Researcher: The target is a DUF4176 domain-containing protein from Streptococcus: MSETLLPMGTVVKLKDQTELIIIGRGSLVEQNQELVYFEYTSVLVPTGYQQADQLYFFNNSDIREVVFMGYKNDAEIEFESNFYQLVKKAGFKKGVTEL

The starting nanobody, numbered sequentially, is: DVQLQESGGGSVQAGGSLTLSCTASGLITSRNVMGWYRQAPGKERELIATILYSGKAYYKDSVQGRFIITRDNTGDNTKSTVTLQMNRLKPEDTAVYYCNTFLMGGVTITWGQGTRVTVSS

Co-folded model of the target and the binder:
Amino acid sequence: MSETLLPMGTVVKLKDQTELIIIGRGSLVEQNQELVYFEYTSVLVPTGYQQADQLYFFNNSDIREVVFMGYKNDAEIEFESNFYQLVKKAGFKKGVTEL
Amino acid sequence: DVQLQESGGGSVQAGGSLTLSCTASGLITSRNVMGWYRQAPGKERELIATILYSGKAYYKDSVQGRFIITRDNTGDNTKSTVTLQMNRLKPEDTAVYYCNTFLMGGVTITWGQGTRVTVSS
């Protein structure tokens, strides 16, 4: 089954009950001296972004529930359709969230 | 957009060294990650070294300790030069080497034309 990328502005609840809004896709993060990618960059609901140490990175496998589906325009649809092919071509491993 | 130019490939005997260079020009910011890939005949292209704008480097195990990636950025965000010093070369290192760049947090990737490296036994 092809993986599905959630749009910007989607609100999710993770398996540890954390509620997050997606503000980015495809972030590179250092994990164990290795660069890995995460599908999503996010901030807490309702406080939002105030500084970089308040960013949360997670993947589809961490999601318990999609609370609100974000907005899709043509640019978003194109981004979603190319995402996994491009990260595969870049050759980074997917990161693992520690909840 | 970003333009990439690789140079420095060629033929060497096993145990020798080569230095590859890649100049990226265009809008080059702290969000641009750069790397070297290689593609041996009949094989898939593989990532062998990555370097952040800060100069922090990451290597595939097969080249760790033999290859050194470095990066020099201009302060006006118009140019970066990435160098791959390849030491103790083996016949298995024979490949076309590609430089690339991509934006951190994005999905845009730019490839160079490639430069051929041949290592004779």
């Amino acid at each position: 089954m092809s993986e599905t990328l959630l749009p910007m502005g989607t609100v999710v609840k993770l398996k540890d009950q954390t509620e997050l809004i997606i503000i980015g896709r495809g972030s590179l993060v250092e994990q164990n001296q290795e660069l890995v990618y995460f599908e999503y960059t996010s901030v807490l609901v309702p406080t939002g972004y105030q500084q970089a140490d308040q960013l949360y990175f997670f993947n589809n496998s961490d999601i318990r529930e999609v609370v609100f589906m974000g907005y899709k325009n043509d640019a978003e649809i194109e981004f979603e359709s190319n995402f996994y092919q491009l990260v595969k071509k870049a050759g980074f491993k997917k990161g693992v969230t520690e909840l | 957009d970003v333009q990439l130019q690789e140079s420095g490939g060629g033929s060497v005997q096993a145990g020798g060294s080569l230095t590859l260079s890649c100049t990226a020009s265009g809008l080059i910011t702290s969000r641009n990650v750069m790397g070297w890939y290689r593609q041996a005949p009949g094989k898939e292209r593989e990532l062998i070294a990555t370097i952040l704008y800060s100069g922090k480097a990451y290597y595939k195990d097969s080249v760790q300790g033999r290859f050194i990636i470095t990066r020099d950025n201009t302060g006006d965000n118009t140019k970066s030069t990435v160098t791959l010093q390849m030491n103790r070369l083996k016949p298995e290192d024979t490949a076309v080497y590609y430089c690339n760049t991509f934006l951190m947090g994005g999905v845009t990737i730019t490839w160079g034309q490639g430069t051929r490296v041949t290592v004779s036994s």

Modeller: Every structure and outcome here is a computed prediction, not a laboratory measurement.

Researcher: The first trial pairs binder mutations Leu52Phe in CDR2 and Gly105Ser in CDR3. The starting design has no reliable pose, so their contacts are unknown.

Modeller: It comes out behind in the prediction. The pose stays uncertain, offering no explanation.

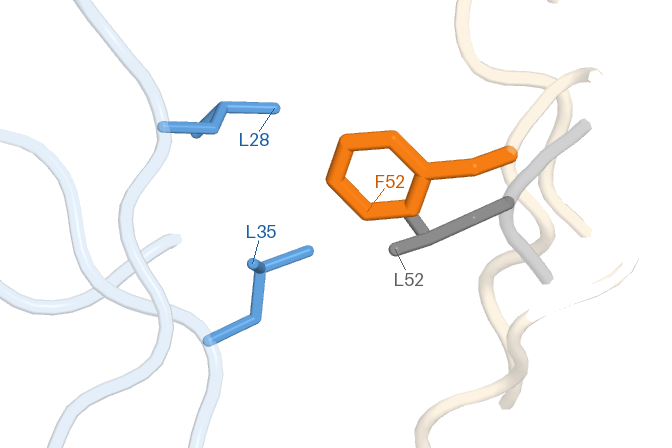
Leu52Phe with target Leu28 and Leu35, old side chains being gray, new ones orange and target residues blue. Only one of the repeated predictions is pictured each time, with dashes for its possible hydrogen bonds; the text goes by what most predictions agree on, which may be fewer bonds.

Researcher: What about Val33Ala in CDR1 with Phe102Leu in CDR3, again without known contacts?

Modeller: This also falls behind the start. Both side chains shrink, but without a dependable pose I cannot say what that costs.

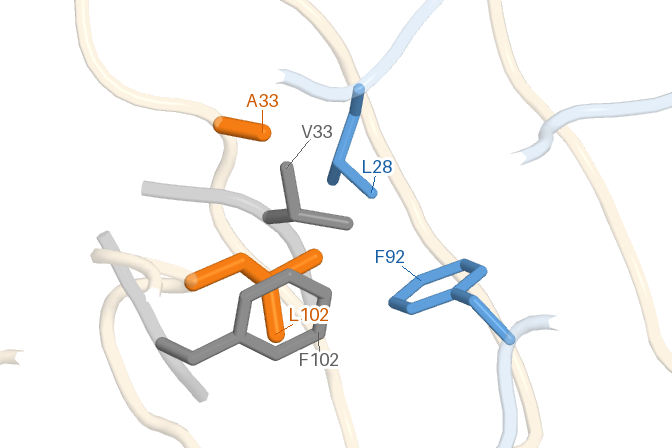
Phe102Leu and Val33Ala with target Leu28 and Phe92.

Researcher: And Gly105Ser with Gly106Arg, at two unplaced CDR3 glycines?

Modeller: That comes out ahead and becomes the running best. A pose emerges, though neither residue touches the target steadily. Replacing flexible glycines may restrain the loop.

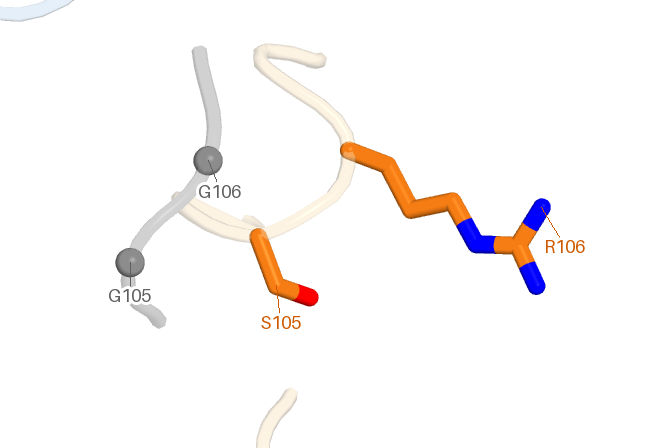
Gly105Ser and Gly106Arg, with the old binder laid onto the new pose.

Researcher: Next come Lys56Arg, Tyr58Phe, Phe102Leu and Val107Gly. In CDR2, Lys56 grazes target Glu30, while Tyr58 hydrogen-bonds to it and lies against Glu34 and Leu35. Phe102 meets target Leu28, Leu86, Ala90 and Phe92; Val107 meets Phe79, Asn82 and Leu86.

Modeller: The prediction puts this ahead, so all four stay. Arg56 forms a salt bridge with target Glu30, perhaps compensating for the lost hydrogen bond, and Phe58 adds Gln33. Leu102 releases target Leu28, which binder Met104 picks up while leaving Phe83. Gly107 only brushes target Leu86. No single mutation can take the credit.

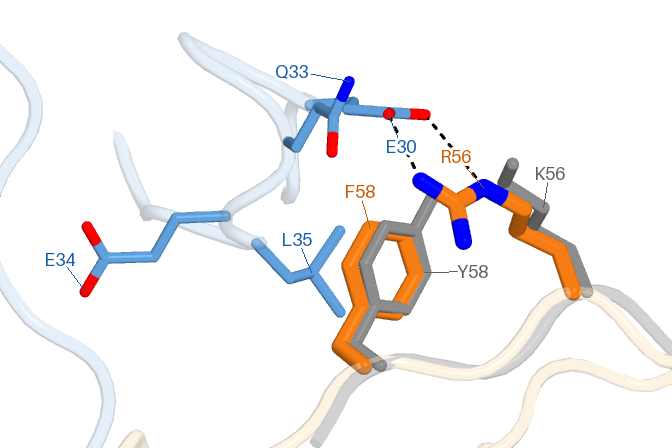
Tyr58Phe and Lys56Arg with target Glu30, Gln33, Glu34 and Leu35.

Researcher: How about Phe58Leu, Leu102Pro, Gly107Arg and Thr108Leu? Phe58 covers target Glu30 and Gln33 through Leu35, Leu102 meets Leu86, Ala90 and Phe92, and the other two skim Leu86.

Modeller: They land far behind, with no trustworthy pose. Losing the ring or constraining the backbone with proline could be responsible.

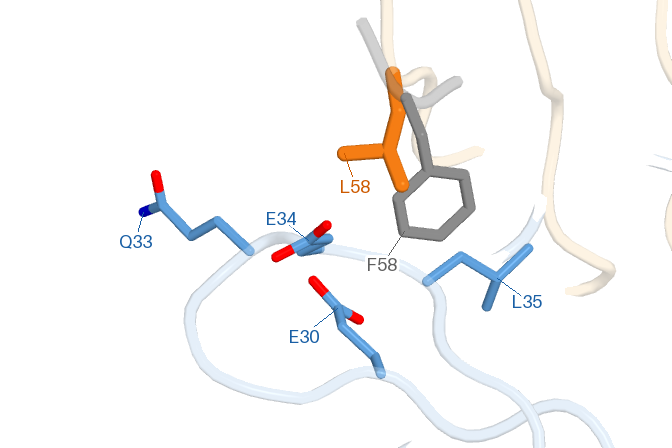
Phe58Leu with target Glu30, Gln33, Glu34 and Leu35.

Researcher: In CDR2, Thr50 rests against target Phe92 and Leu52 grazes Leu35. What do Thr50Ile and Leu52Trp do?

Modeller: The design drops far behind and its placement becomes uncertain. There may be little room here for added bulk.

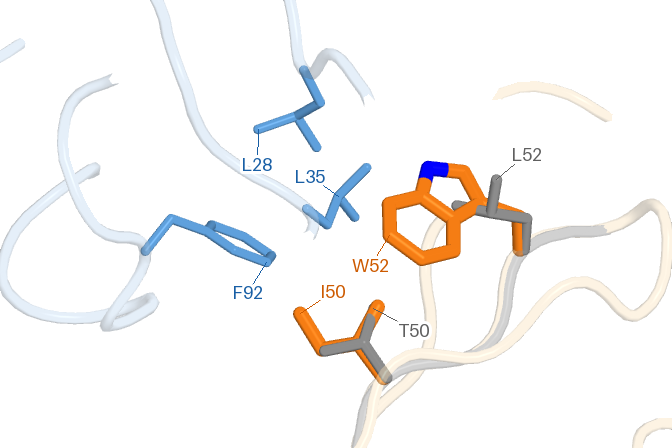
Thr50Ile and Leu52Trp laid onto the earlier pose, with target Leu28, Leu35 and Phe92.

Researcher: Consider Phe58Trp, Met104Ile, Gly107Val and Ile109Tyr. Phe58 covers the target's Glu30 patch, Met104 meets Gly26, Leu28 and Leu86, Gly107 skims Leu86, and Ile109 touches Leu86 and Ala90.

Modeller: Far behind again, without a credible pose. Larger rings and branching near the backbone may fit poorly, but their effects cannot be separated.

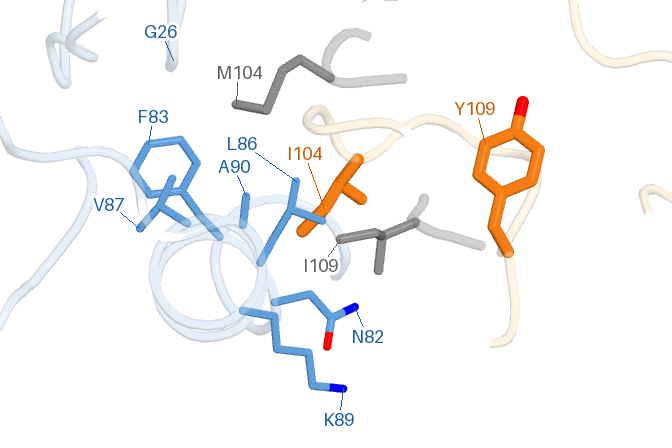
Met104Ile and Ile109Tyr laid onto the earlier pose, with target Gly26, Phe83, Leu86 and Ala90.

Researcher: Then Met104Leu with Thr108Glu? Met104 has those same partners, and Thr108 brushes target Leu86.

Modeller: This pair comes out ahead and is kept. Leu104 retains target Gly26 and Leu28 and trades Leu86 for Phe83 and Val87, while binder Val33 gains Leu28. Glu108 stays peripheral. Leucine may fit better between the target's strand and helix.

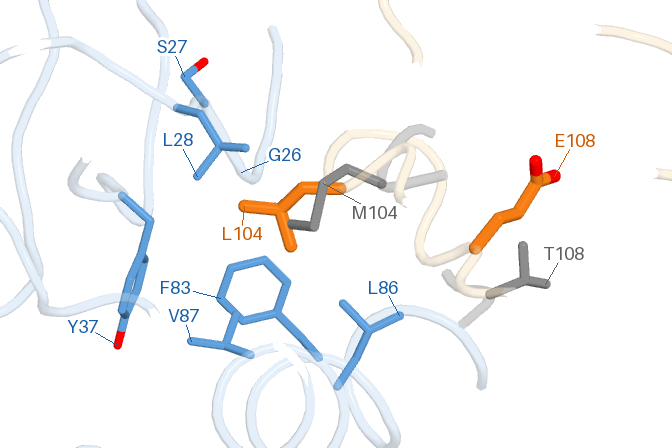
Met104Leu and Thr108Glu with target Gly26, Leu28, Phe83 and Val87.

Researcher: What of Ser30Asp in CDR1 and Leu103Ser in CDR3, where neither old residue has a steady contact?

Modeller: They move ahead, giving a new running best. Asp30 stays clear, and Ser103 just reaches target Leu86. Binder Thr50 gains target Leu35, Leu104 swaps Phe83 for Leu86, and Ile109 loses Ala90. Any benefit is probably indirect.

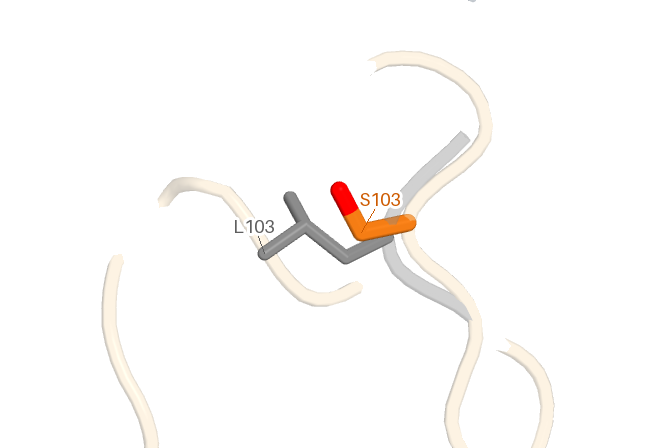
Close-up of Leu103Ser.

Researcher: Now Leu52Phe, Phe58Ile, Leu104Phe and Ser105Val. Leu52 touches target Leu35, Phe58 the Glu30 patch, and Leu104 Gly26, Leu28, Leu86 and Val87. Ser105 shares a backbone hydrogen bond with target Gly26.

Modeller: The prediction leaves this far behind, and the pose shifts. Phe52 and Ile58 reach target Leu28. Phe104 moves onto the helix around target Phe83 and, like Val105, makes a backbone hydrogen bond to Asn82. The Glu30 salt bridge and Gly26 bond vanish, and the new contacts apparently cannot replace them.

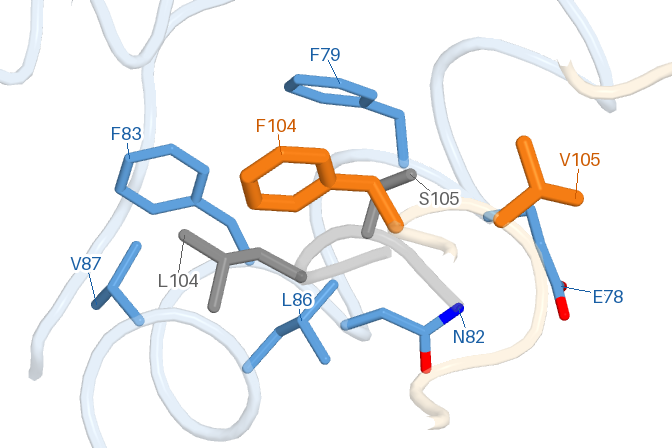
Leu104Phe and Ser105Val, the old binder laid onto the new pose, with target Phe79, Asn82, Phe83 and Leu86.

Researcher: Suppose Leu102Phe and Leu104Met restore the original residues. Leu102 currently meets target Ala90 and Phe92, and Leu104 spans strand and helix.

Modeller: That finishes far behind. Phe102 adds target Leu28 and Leu86, while Met104 exchanges Leu28 and Val87 for Phe79 and Phe83. The ring may displace residue 104 from target Leu28.

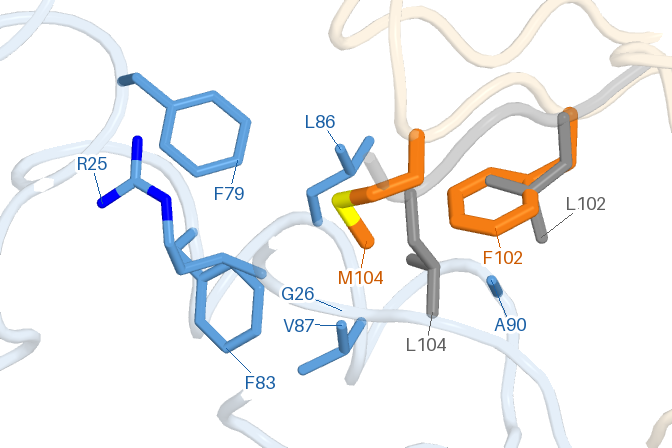
Leu104Met and Leu102Phe with target Gly26, Phe79, Phe83, Leu86 and Ala90.

Researcher: And Thr50Phe with Ser105Trp? Thr50 touches target Leu35 and Phe92, and Ser105 bonds to Gly26.

Modeller: They come out far behind, with no settled pose. Large rings at two close approaches plausibly cause crowding.

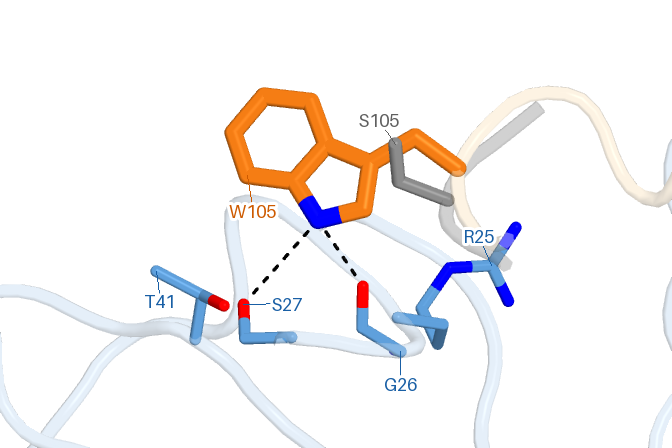
Ser105Trp with target Arg25, Gly26, Ser27 and Thr41.

Researcher: What about Leu52Ala, Leu104Arg, Arg106Ser and Ile109Leu? Leu52 meets target Leu35, Leu104 sits between Leu28 and Val87, Arg106 grazes Phe79, and Ile109 touches Leu86.

Modeller: Confidence in the pose disappears, and the design trails far behind. Burying a charge among nonpolar side chains is costly, making Arg104 one suspect.

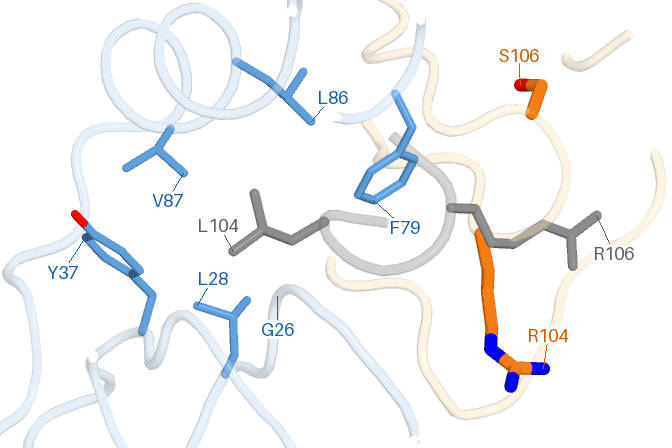
Leu104Arg and Arg106Ser laid onto the earlier pose, with target Leu28, Phe79, Leu86 and Val87.

Researcher: From those same contacts, how do Leu52Val and Leu104Tyr fare?

Modeller: Far behind in the prediction, and not reliably docked. Valine may fall short of target Leu35, or tyrosine may overfill leucine's space.

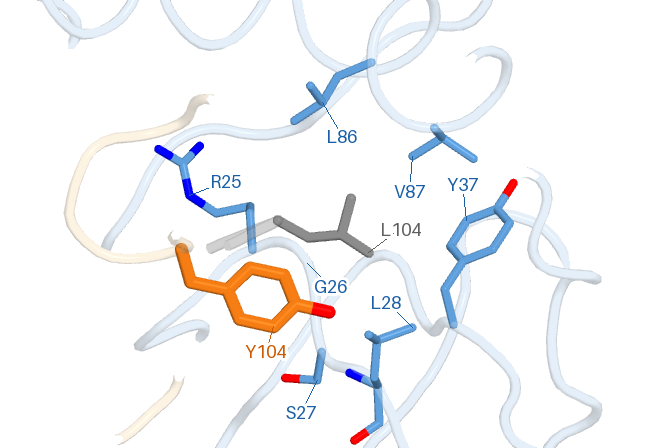
Leu104Tyr laid onto the earlier pose, with target Gly26, Leu28, Tyr37 and Val87.

Researcher: Take Leu102Phe with Glu108Leu. Leu102 touches target Ala90 and Phe92, and Glu108 skims Leu86.

Modeller: This ends up far behind. Leu108 stays marginal. Phe102 again takes target Leu28 and Leu86, and binder Leu104 loses both while gaining Phe83. That supports competition between the two positions, though Glu108Leu could contribute.

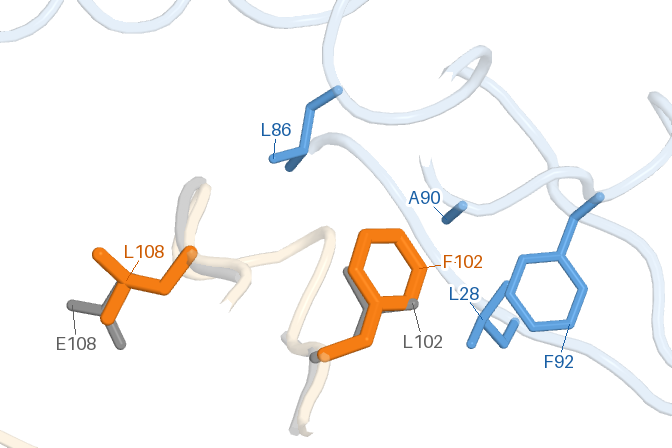
Leu102Phe and Glu108Leu with target Leu28, Leu86, Ala90 and Phe92.

Researcher: How about Asn32Tyr and Ile109Gly? Asn32, in CDR1, has no steady partner, and Ile109 leans on target Leu86.

Modeller: The pair comes out ahead and joins the running best. Tyr32 finds no steady contact and Gly109 hardly reaches the target, but binder framework Trp111 now settles against target Leu86 and Lys89. Removing the isoleucine may make room for it.

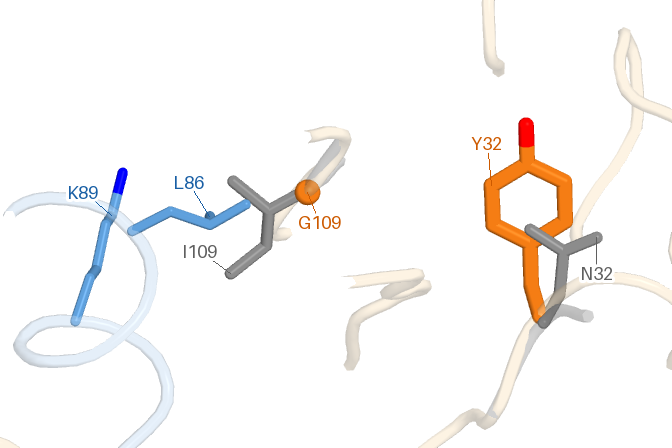
Ile109Gly and Asn32Tyr with target Leu86 and Lys89.

Researcher: And Val33Phe with Leu102Trp? Val33 touches target Leu28, and Leu102 meets Leu86, Ala90 and Phe92.

Modeller: These fall far behind. Phe33 adds target Phe92, while Trp102 trades it for Lys89. Binder Ser105 loses its Gly26 bond, Leu104 loses target Tyr37, and Trp111 loses Leu86, suggesting that the extra bulk dislodges its neighbours.

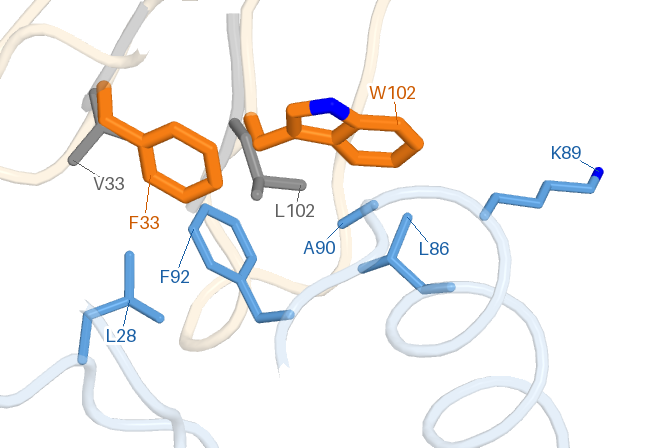
Leu102Trp and Val33Phe with target Leu28, Leu86, Lys89, Ala90 and Phe92.

Researcher: Which design is best overall?

Modeller: The one completed by Asn32Tyr and Ile109Gly, far ahead of the start and with a confident predicted interface: DVQLQESGGGSVQAGGSLTLSCTASGLITDRYVMGWYRQAPGKERELIATILYSGRAFYKDSVQGRFIITRDNTGDNTKSTVTLQMNRLKPEDTAVYYCNTLSLSRGEGTWGQGTRVTVSS

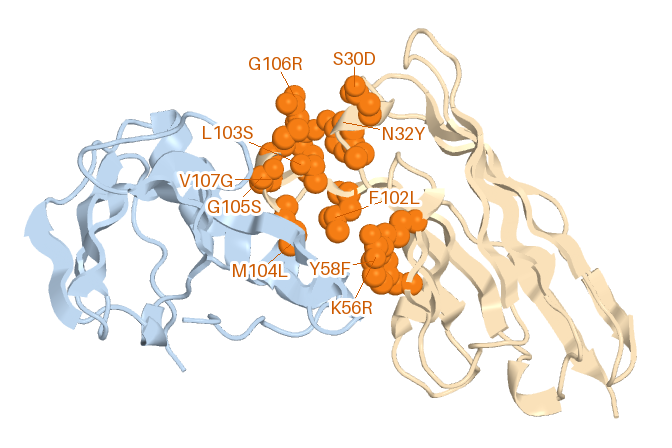
The final complex, with the target pale blue, the binder pale orange and side chains differing from the start as orange spheres.

Researcher: What does this target want from a binder?

Modeller: The predictions favor moderate-sized nonpolar side chains on its hydrophobic surface. Binder Leu102 covers target Leu86, Ala90 and Phe92, while Leu104 spans Gly26, Leu28, Tyr37, Leu86 and Val87. Binder Val33 meets target Leu28, and Thr50 meets Leu35 and Phe92. From the framework, Leu47 touches target Phe92, and Trp111 lies against Leu86 and Lys89 beside a small Gly109.

Polar anchors surround this patch. Binder Arg56 pairs with target Glu30 beside the Phe58 ring, Ser105 bonds backbone to backbone with Gly26, and the binder's Tyr37 hydrogen-bonds to the backbone of target Ala90. Binder Arg45 near target Lys89 remains a possible repulsion.

The predictions argue against bulky rings at binder positions 33, 50, 52, 102, 104 and 105, a charge at 104, and replacing Leu52 or Phe58. These mutations all came in combinations, so each preference is an inference.